The starting design is a 124-residue nanobody (VHH) that has no reliably predicted way of sitting on its target, a cold shock-like protein from Aquifex aeolicus. Every structure and outcome here comes from computation, not from an assay. Residues are numbered sequentially along each chain, not by an antibody scheme.

Target: MSFRGTVKWFSKDKGYGFITREDTNADVFVHFTDIQMEGFKTLQKGQKVEFDVVEDTKGPRAKNVRVLGE

Starting design: QVQLQESGGGLVQPGGSLRLSCAASGFTLSDYTMSWVRQAPGEGREWVSDINQFEGLTFYADSVKGRFTIARDNVKNTLYLLMDSLKSDDTAVYYCARRYFGSPPGDLDGYDHWGQGTQVTVSS

Predicted starting complex, target first:
């Protein structure tokens, strides 16, 4: 199931960040290995993204993260 | 209820070592990003180190990198800070803190629970 959200913050130095879900306003963890892009995998605050959510015992985690156009 | 209790501080000579402990109760330590934060006399609080809840990745402030090691023991539900090659500039009260899910690194408003602190004094 695919969700949309906005990147809350992402640290390229640490390789992780959080996305705020559009539908629930809940924060979802994202690791750089789950970002679908060519080259260096990173995100910027404010980017619109589409992703899957996996519920982990340590909190929700994003998978298959794609940056949306614009 | 969430509690964090630091221990292991003390007086140590420059070049010496200490191991700080933070016993956690009321929650599972590995389910959260945990931090060590320190406060020197007359100064604001300074982030020292994180251990990440998902990957167990560790991060350090530049001022302590290579000298300090953050670790956790999930069986004892205890967080550690192993401090080597201590300098006078490391003199501070050291706090164990639990980070809000989603909080940016280095944001002092991003912690929902703090311990009472343990004093580390480095002097000859």
């Amino acid at each position: 199931m695919s969700f949309r959200g906005t990147v809350k913050w992402f640290s390229k130095d640490k390789g992780y960040g959080f996305i705020t879900r559009e539908d629930t306003n809940a924060d979802v963890f994202v690791h750089f290995t789950d970002i679908q892009m060519e080259g260096f995998k990173t995100l910027q605050k404010g980017q619109k993204v589409e992703f899957d959510v996996v519920e982990d015992t340590k909190g929700p985690r994003a998978k298959n993260v794609r940056v949306l156009g614009e | 209820q969430v509690q964090l209790q630091e221990s292991g501080g003390g007086l140590v000579q420059p070049g010496g070592s200490l191991r700080l402990s933070c016993a956690a109760s009321g929650f599972t330590l590995s389910d959260y990003t945990m931090s060590w934060v320190r406060q020197a006399p007359g100064e604001g609080r300074e982030w020292v180190s994180d251990i990440n809840q998902f990957e167990g990745l560790t991060f350090y402030a530049d001022s302590v990198k290579g000298r300090f090691t953050i670790a956790r023991d999930n069986v004892k539900n205890t967080l550690y800070l192993l401090m080597d090659s201590l300098k006078s500039d490391d003199t501070a009260v050291y706090y164990c803190a639990r980070r809000y899910f989603g909080s940016p690194p280095g944001d002092l408003d991003g912690y929902d629970h703090w311990g009472q602190g343990t004093q580390v004094t480095v002097s000859s």

Swap in N to F at position 52, F to G at 54 and D to N at 109, and the nanobody ends up a weaker predicted binder. The mutations relocate an aromatic ring within CDR2 and remove a negative charge from CDR3. Neither design settles on the target, so contacts cannot explain the loss.

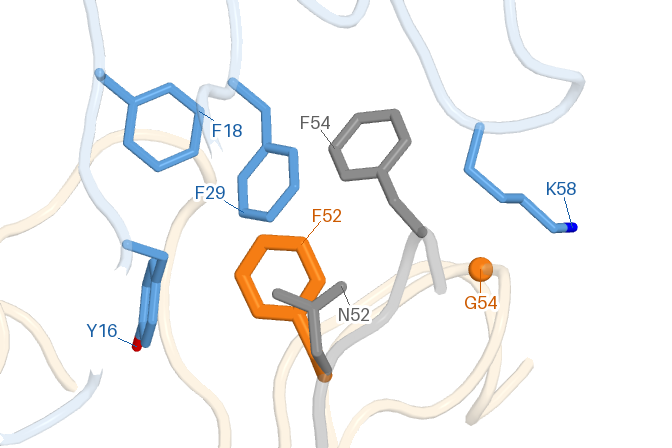
N to F at 52 and F to G at 54 near target Y16, F18, F29 and K58, with the old binder laid onto the new pose, old side chains gray, new ones orange and target residues blue. Each close-up shows one of several predicted models, with close polar atoms joined by dashes; the discussion ignores those that don't recur across predictions.

The variant with F to K at position 54, L to N at 57 and G to Y at 102 is predicted to perform worse than the start. CDR2 becomes more polar and CDR3 trades a flexible glycine for a bulky ring, while the placement stays uncertain.

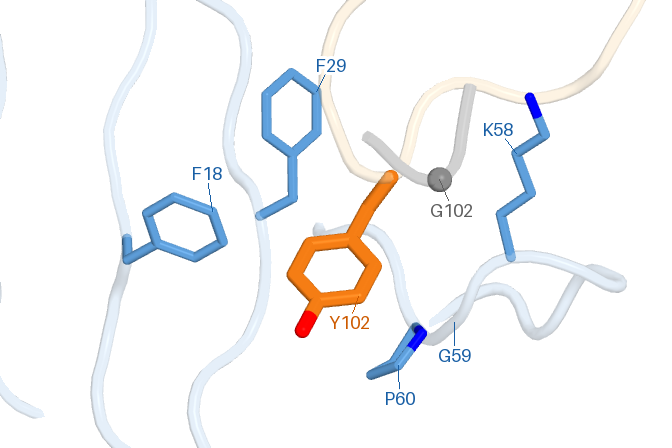
G to Y at 102 near target F18, F29, K58, G59 and P60, with the old binder laid onto the new pose.

When F to R at position 54 and F to I at 101 are modeled, the complex is destabilized. CDR2 and CDR3 each lose an aromatic ring, but there is no dependable interface to show which loss matters.

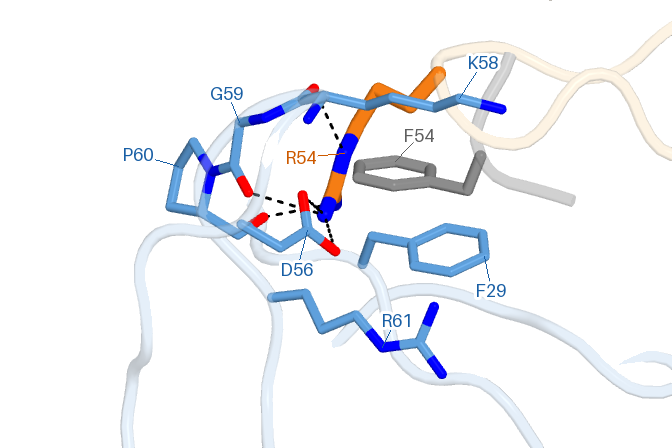
F to R at 54 beside target F29, D56, K58, G59, P60 and R61.

Swap in N to W at position 52 and G to R at 102, and predicted binding weakens. Both side chains grow considerably, yet the added aromatic surface and positive charge bring no clear binding mode.

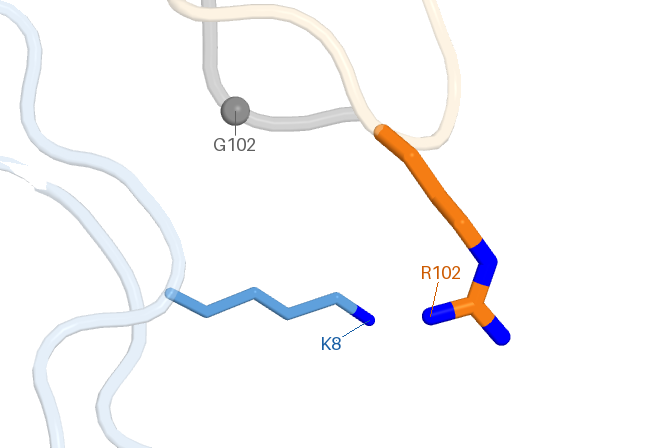
G to R at 102 near target K8, with the old binder laid onto the new pose.

The variant with S to K at position 30, D to N at 31 and F to V at 101 performs worse than the start in the prediction. CDR1 becomes more positive and the CDR3 side chain shrinks, with the binder's position still unresolved.

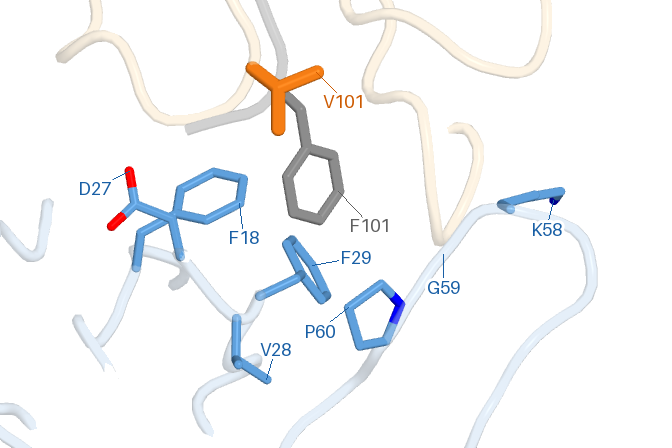
F to V at 101 among target F18, D27, V28, F29, K58, G59 and P60.

When N to F at position 52, F to D at 59 and G to F at 102 are modeled, the complex is less stable. Two rings arrive and another gives way to an acid, but no trustworthy contacts reveal the cause.

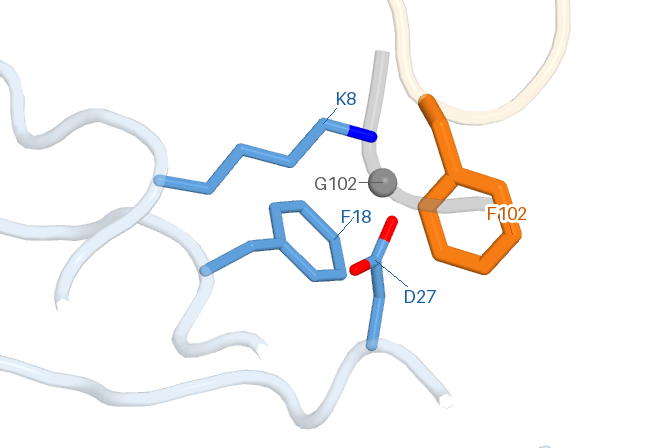
G to F at 102 beside target K8, F18 and D27.

Swap in F to V at position 59, F to M at 101 and S to F at 103, and the binder is expected to be weaker. This reshuffling of hydrophobic side chains also leaves the pose undefined, and the start remains the best design so far.

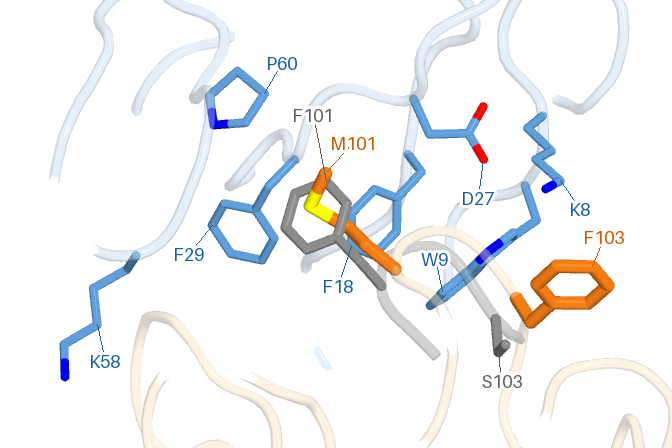
F to M at 101 and S to F at 103 with target K8, W9, F18, D27, F29, K58 and P60.

The variant with Y to R at position 100, F to W at 101 and P to E at 104 is predicted to perform far better than the start. All three CDR3 mutations are carried forward.

The binder now has a defined pose. Its W101 nestles against target F18, D27, F29, K58, G59 and P60 and hydrogen-bonds to the backbone of D27. Tryptophan plausibly suits this site because it offers both a broad ring and an NH donor that phenylalanine lacks. Binder E104 rests against target W9, while R100 makes no lasting target contact. This variant alone cannot divide the credit.

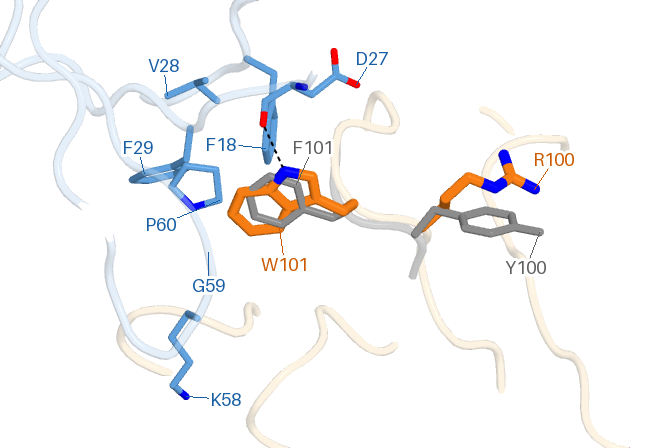
F to W at 101 and Y to R at 100 with target F18, D27, V28, F29, K58, G59 and P60.

When F to R at position 54 is modeled on this new background, the complex is destabilized. Binder F54 lies against target F29. The arginine keeps that contact, reaches target K58 and R61, forms a salt bridge with D56 and adds hydrogen bonds along K58 to P60. However, it also brings a positive charge close to target R61, while binder S30 loses its bond to target K58 and W101 stops packing against target D27. Repulsion and these disturbances may outweigh the additions, and F54 stays.

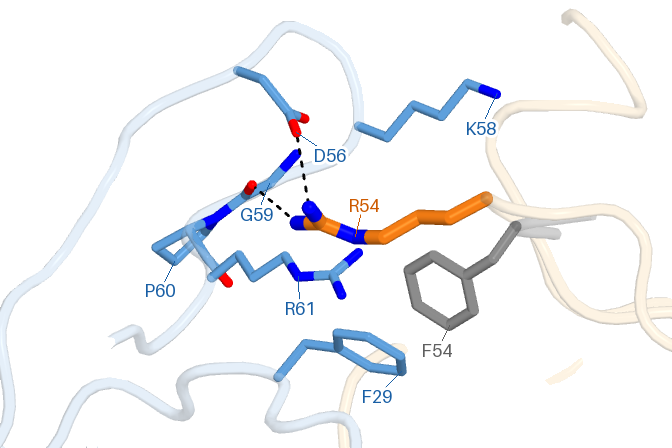
F to R at 54 among target F29, D56, K58, G59, P60 and R61.

Swap in S to Y at position 30, D to Q at 31 and G to Y at 102, and the nanobody ends up a far weaker predicted binder, with no settled pose. In the best design so far, S30 has a backbone hydrogen bond to target K58, D31 grazes that lysine, and G102 has backbone hydrogen bonds to target K8 and W9. Tyrosines may crowd these close approaches, though no single mutation can be blamed.

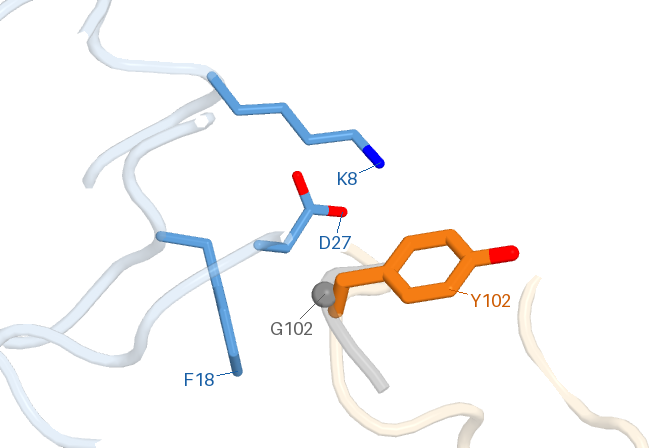
G to Y at 102 beside target K8, F18 and D27.

The variant with L to H at position 57 and D to N at 109 is predicted to perform on par with the best design so far. Neither position consistently touches the target before or after, which probably explains the tolerance. Binder F54 gains contact with target K58, W101 loses its packing against target D27, and the mutations are not kept.

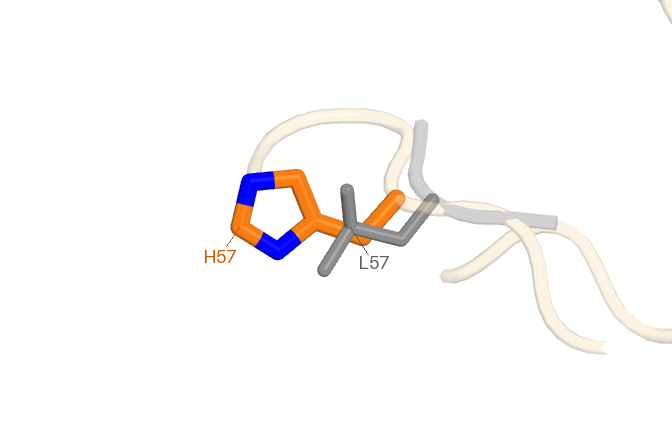
L to H at 57, with no target residue close enough to be drawn.

When F to G at position 54 and W to I at 101 are modeled, the complex is greatly destabilized and its geometry becomes uncertain. Glycine removes the ring that meets target F29. Isoleucine can neither match tryptophan's spread over target F18 and F29 nor donate a side-chain hydrogen bond. Losing both aromatic contacts probably leaves too little to hold the binder.

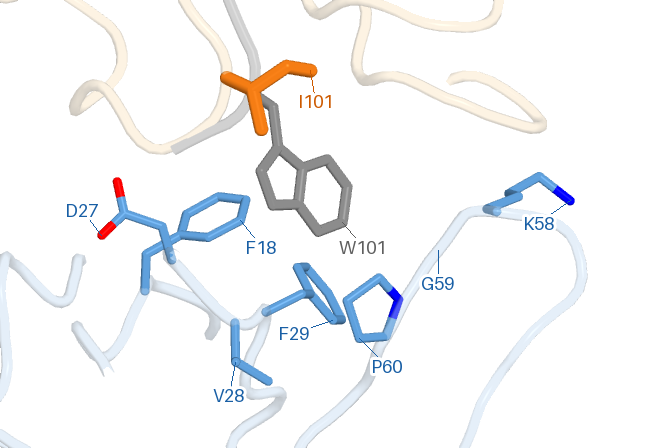
W to I at 101 among target F18, D27, V28, F29, K58, G59 and P60.

Swap in F to G at position 54, W to F at 101 and E to P at 104, and predicted binding is far weaker. The pose again becomes unreliable. A smaller ring at 101 is apparently not enough when the binder also gives up F54 against target F29 and E104 against target W9.

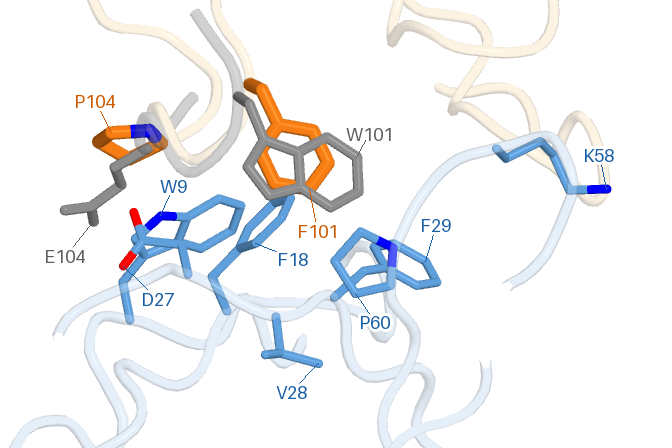
W to F at 101 and E to P at 104 with target W9, F18, D27, V28, F29, K58 and P60.

The variant with P to V at position 105 performs about as well as the best design so far in the prediction. Both compact, nonpolar residues lie against target W9 and K14, suggesting that proline's ring is not essential here. Binder W47, F54 and S103 gain contacts with target K14, D56 and W9 respectively, while W101 loses target K58. With no clear net gain, P105 stays.

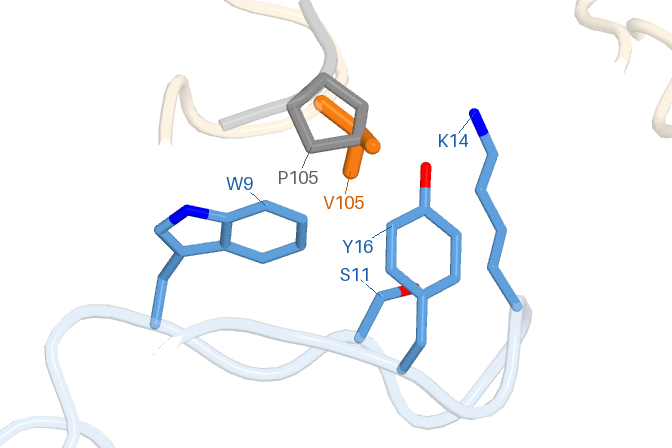
P to V at 105 beside target W9, S11, K14 and Y16.

When N to D at position 52, E to D at 55 and W to F at 101 are modeled, the stability of the complex is essentially unaffected. Binder D52 sits against target Y16, which N52 only brushes, and D55 comes just within reach of target H31 and R61. F101 retains target F18, D27, G59 and P60 but loses F29, K58 and the hydrogen bond. A gain and a loss may be cancelling, and the variant is set aside.

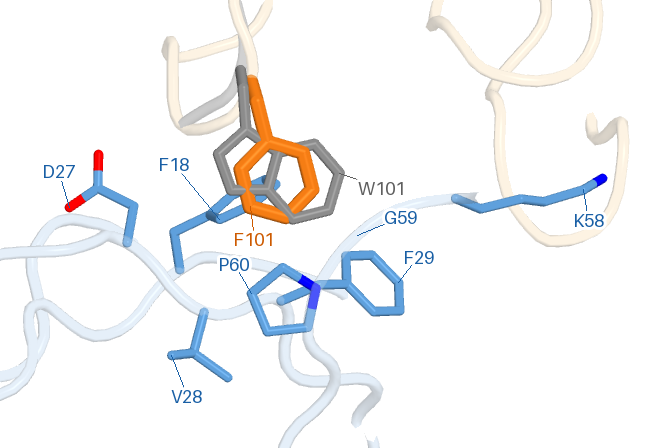
W to F at 101 among target F18, D27, V28, F29, K58, G59 and P60.

Swap in W to F at position 101 and E to P at 104, and the binder is predicted to be weaker. Proline still meets target W9, whereas F101 again loses target F29, K58 and the hydrogen bond, making the smaller ring the likelier cause.

Two comparisons are useful. This variant holds a pose, unlike the one that also has G54, which supports a role for F54. It also differs from the start only by R100, so that mutation seems to help settle the binder indirectly, perhaps by shaping CDR3.

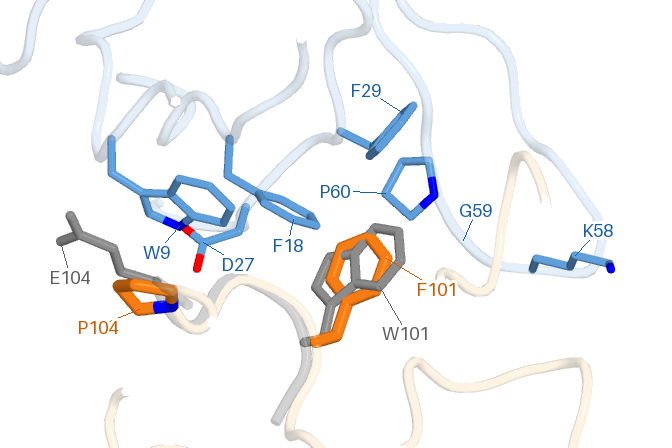
W to F at 101 and E to P at 104 with target W9, F18, D27, F29, K58, G59 and P60.

The variant with only N to D at position 52 is predicted to perform better than the best design so far, and is carried forward. A glancing contact with target Y16 becomes packing plus a hydrogen bond, and binder F54 also reaches Y16. A carboxylate is plausibly a better acceptor for the tyrosine hydroxyl than an amide. The result suggests that D55 and F101, taken together, masked this benefit earlier.

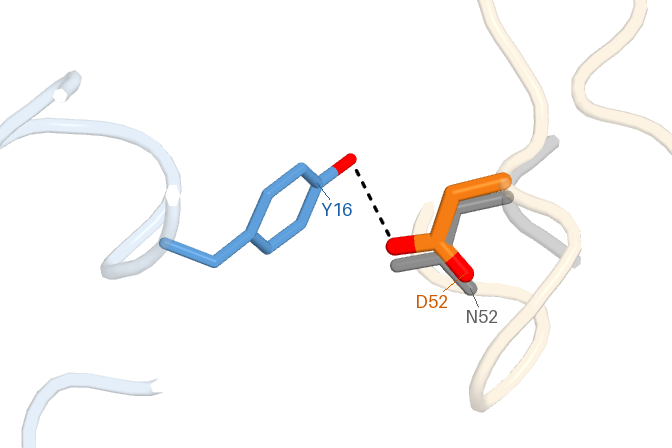
N to D at 52 beside target Y16.

When D to E at position 50 and D to L at 52 are modeled, the complex is further stabilized, and both mutations are kept. Binder D50 only skims target K14, but the longer E50 hydrogen-bonds to target Y16. L52 gives up its predecessor's hydrogen bond and lies against both target Y16 and F29. The pair appears to divide the work, one supplying the acceptor and the other a nonpolar surface.

Elsewhere, binder W47, Q53 and F54 gain target K14, K58 and D56 respectively, while F54 leaves target Y16 and W101 leaves target K58.

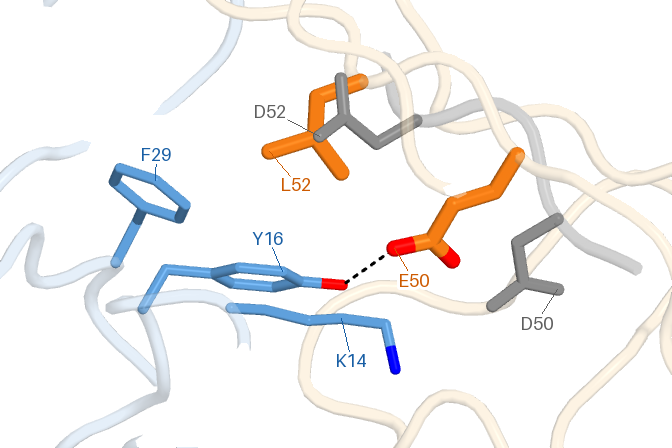
D to E at 50 and D to L at 52 with target K14, Y16 and F29.

The overall best design carries E50, L52, R100, W101 and E104. It has a confidently modeled interface and is predicted to bind far better than the start.

Final design: QVQLQESGGGLVQPGGSLRLSCAASGFTLSDYTMSWVRQAPGEGREWVSEILQFEGLTFYADSVKGRFTIARDNVKNTLYLLMDSLKSDDTAVYYCARRRWGSEPGDLDGYDHWGQGTQVTVSS

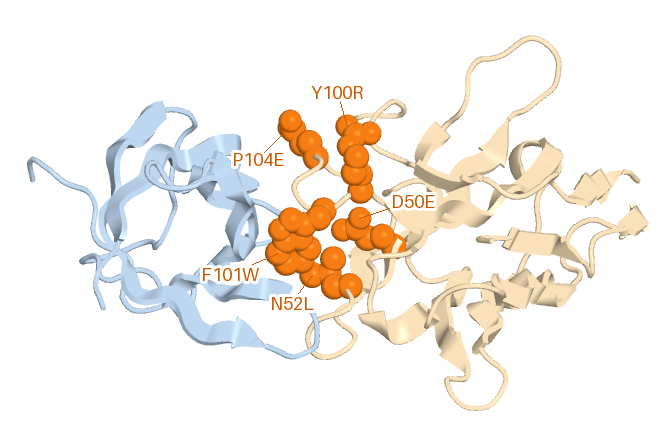
The whole final complex, with the target pale blue, the binder pale orange and side chains that differ from the start as orange spheres.

The predictions favor a binder that covers the target's aromatic strand residues, W9, Y16, F18 and F29, using CDR2 and CDR3. At binder position 101 they favor tryptophan, which spans target F18 and F29 and bonds to the D27 backbone. At 54 they favor phenylalanine against target F29. Target Y16 is best served by an acidic acceptor with a nonpolar neighbor, here binder E50 and L52, with further contacts from F59 and R99.

Around this core, binder G102 makes backbone bonds to target K8 and W9, E104 and a compact nonpolar residue at 105 cover W9, and E55 pairs with target R61. Binder R100 appears worth keeping despite its lack of steady contact.

The predictions argue against a positive charge at 54 near target R61, against stripping or shrinking the rings at 54 and 101, and, more tentatively, against bulk at 102, which appears only alongside other mutations.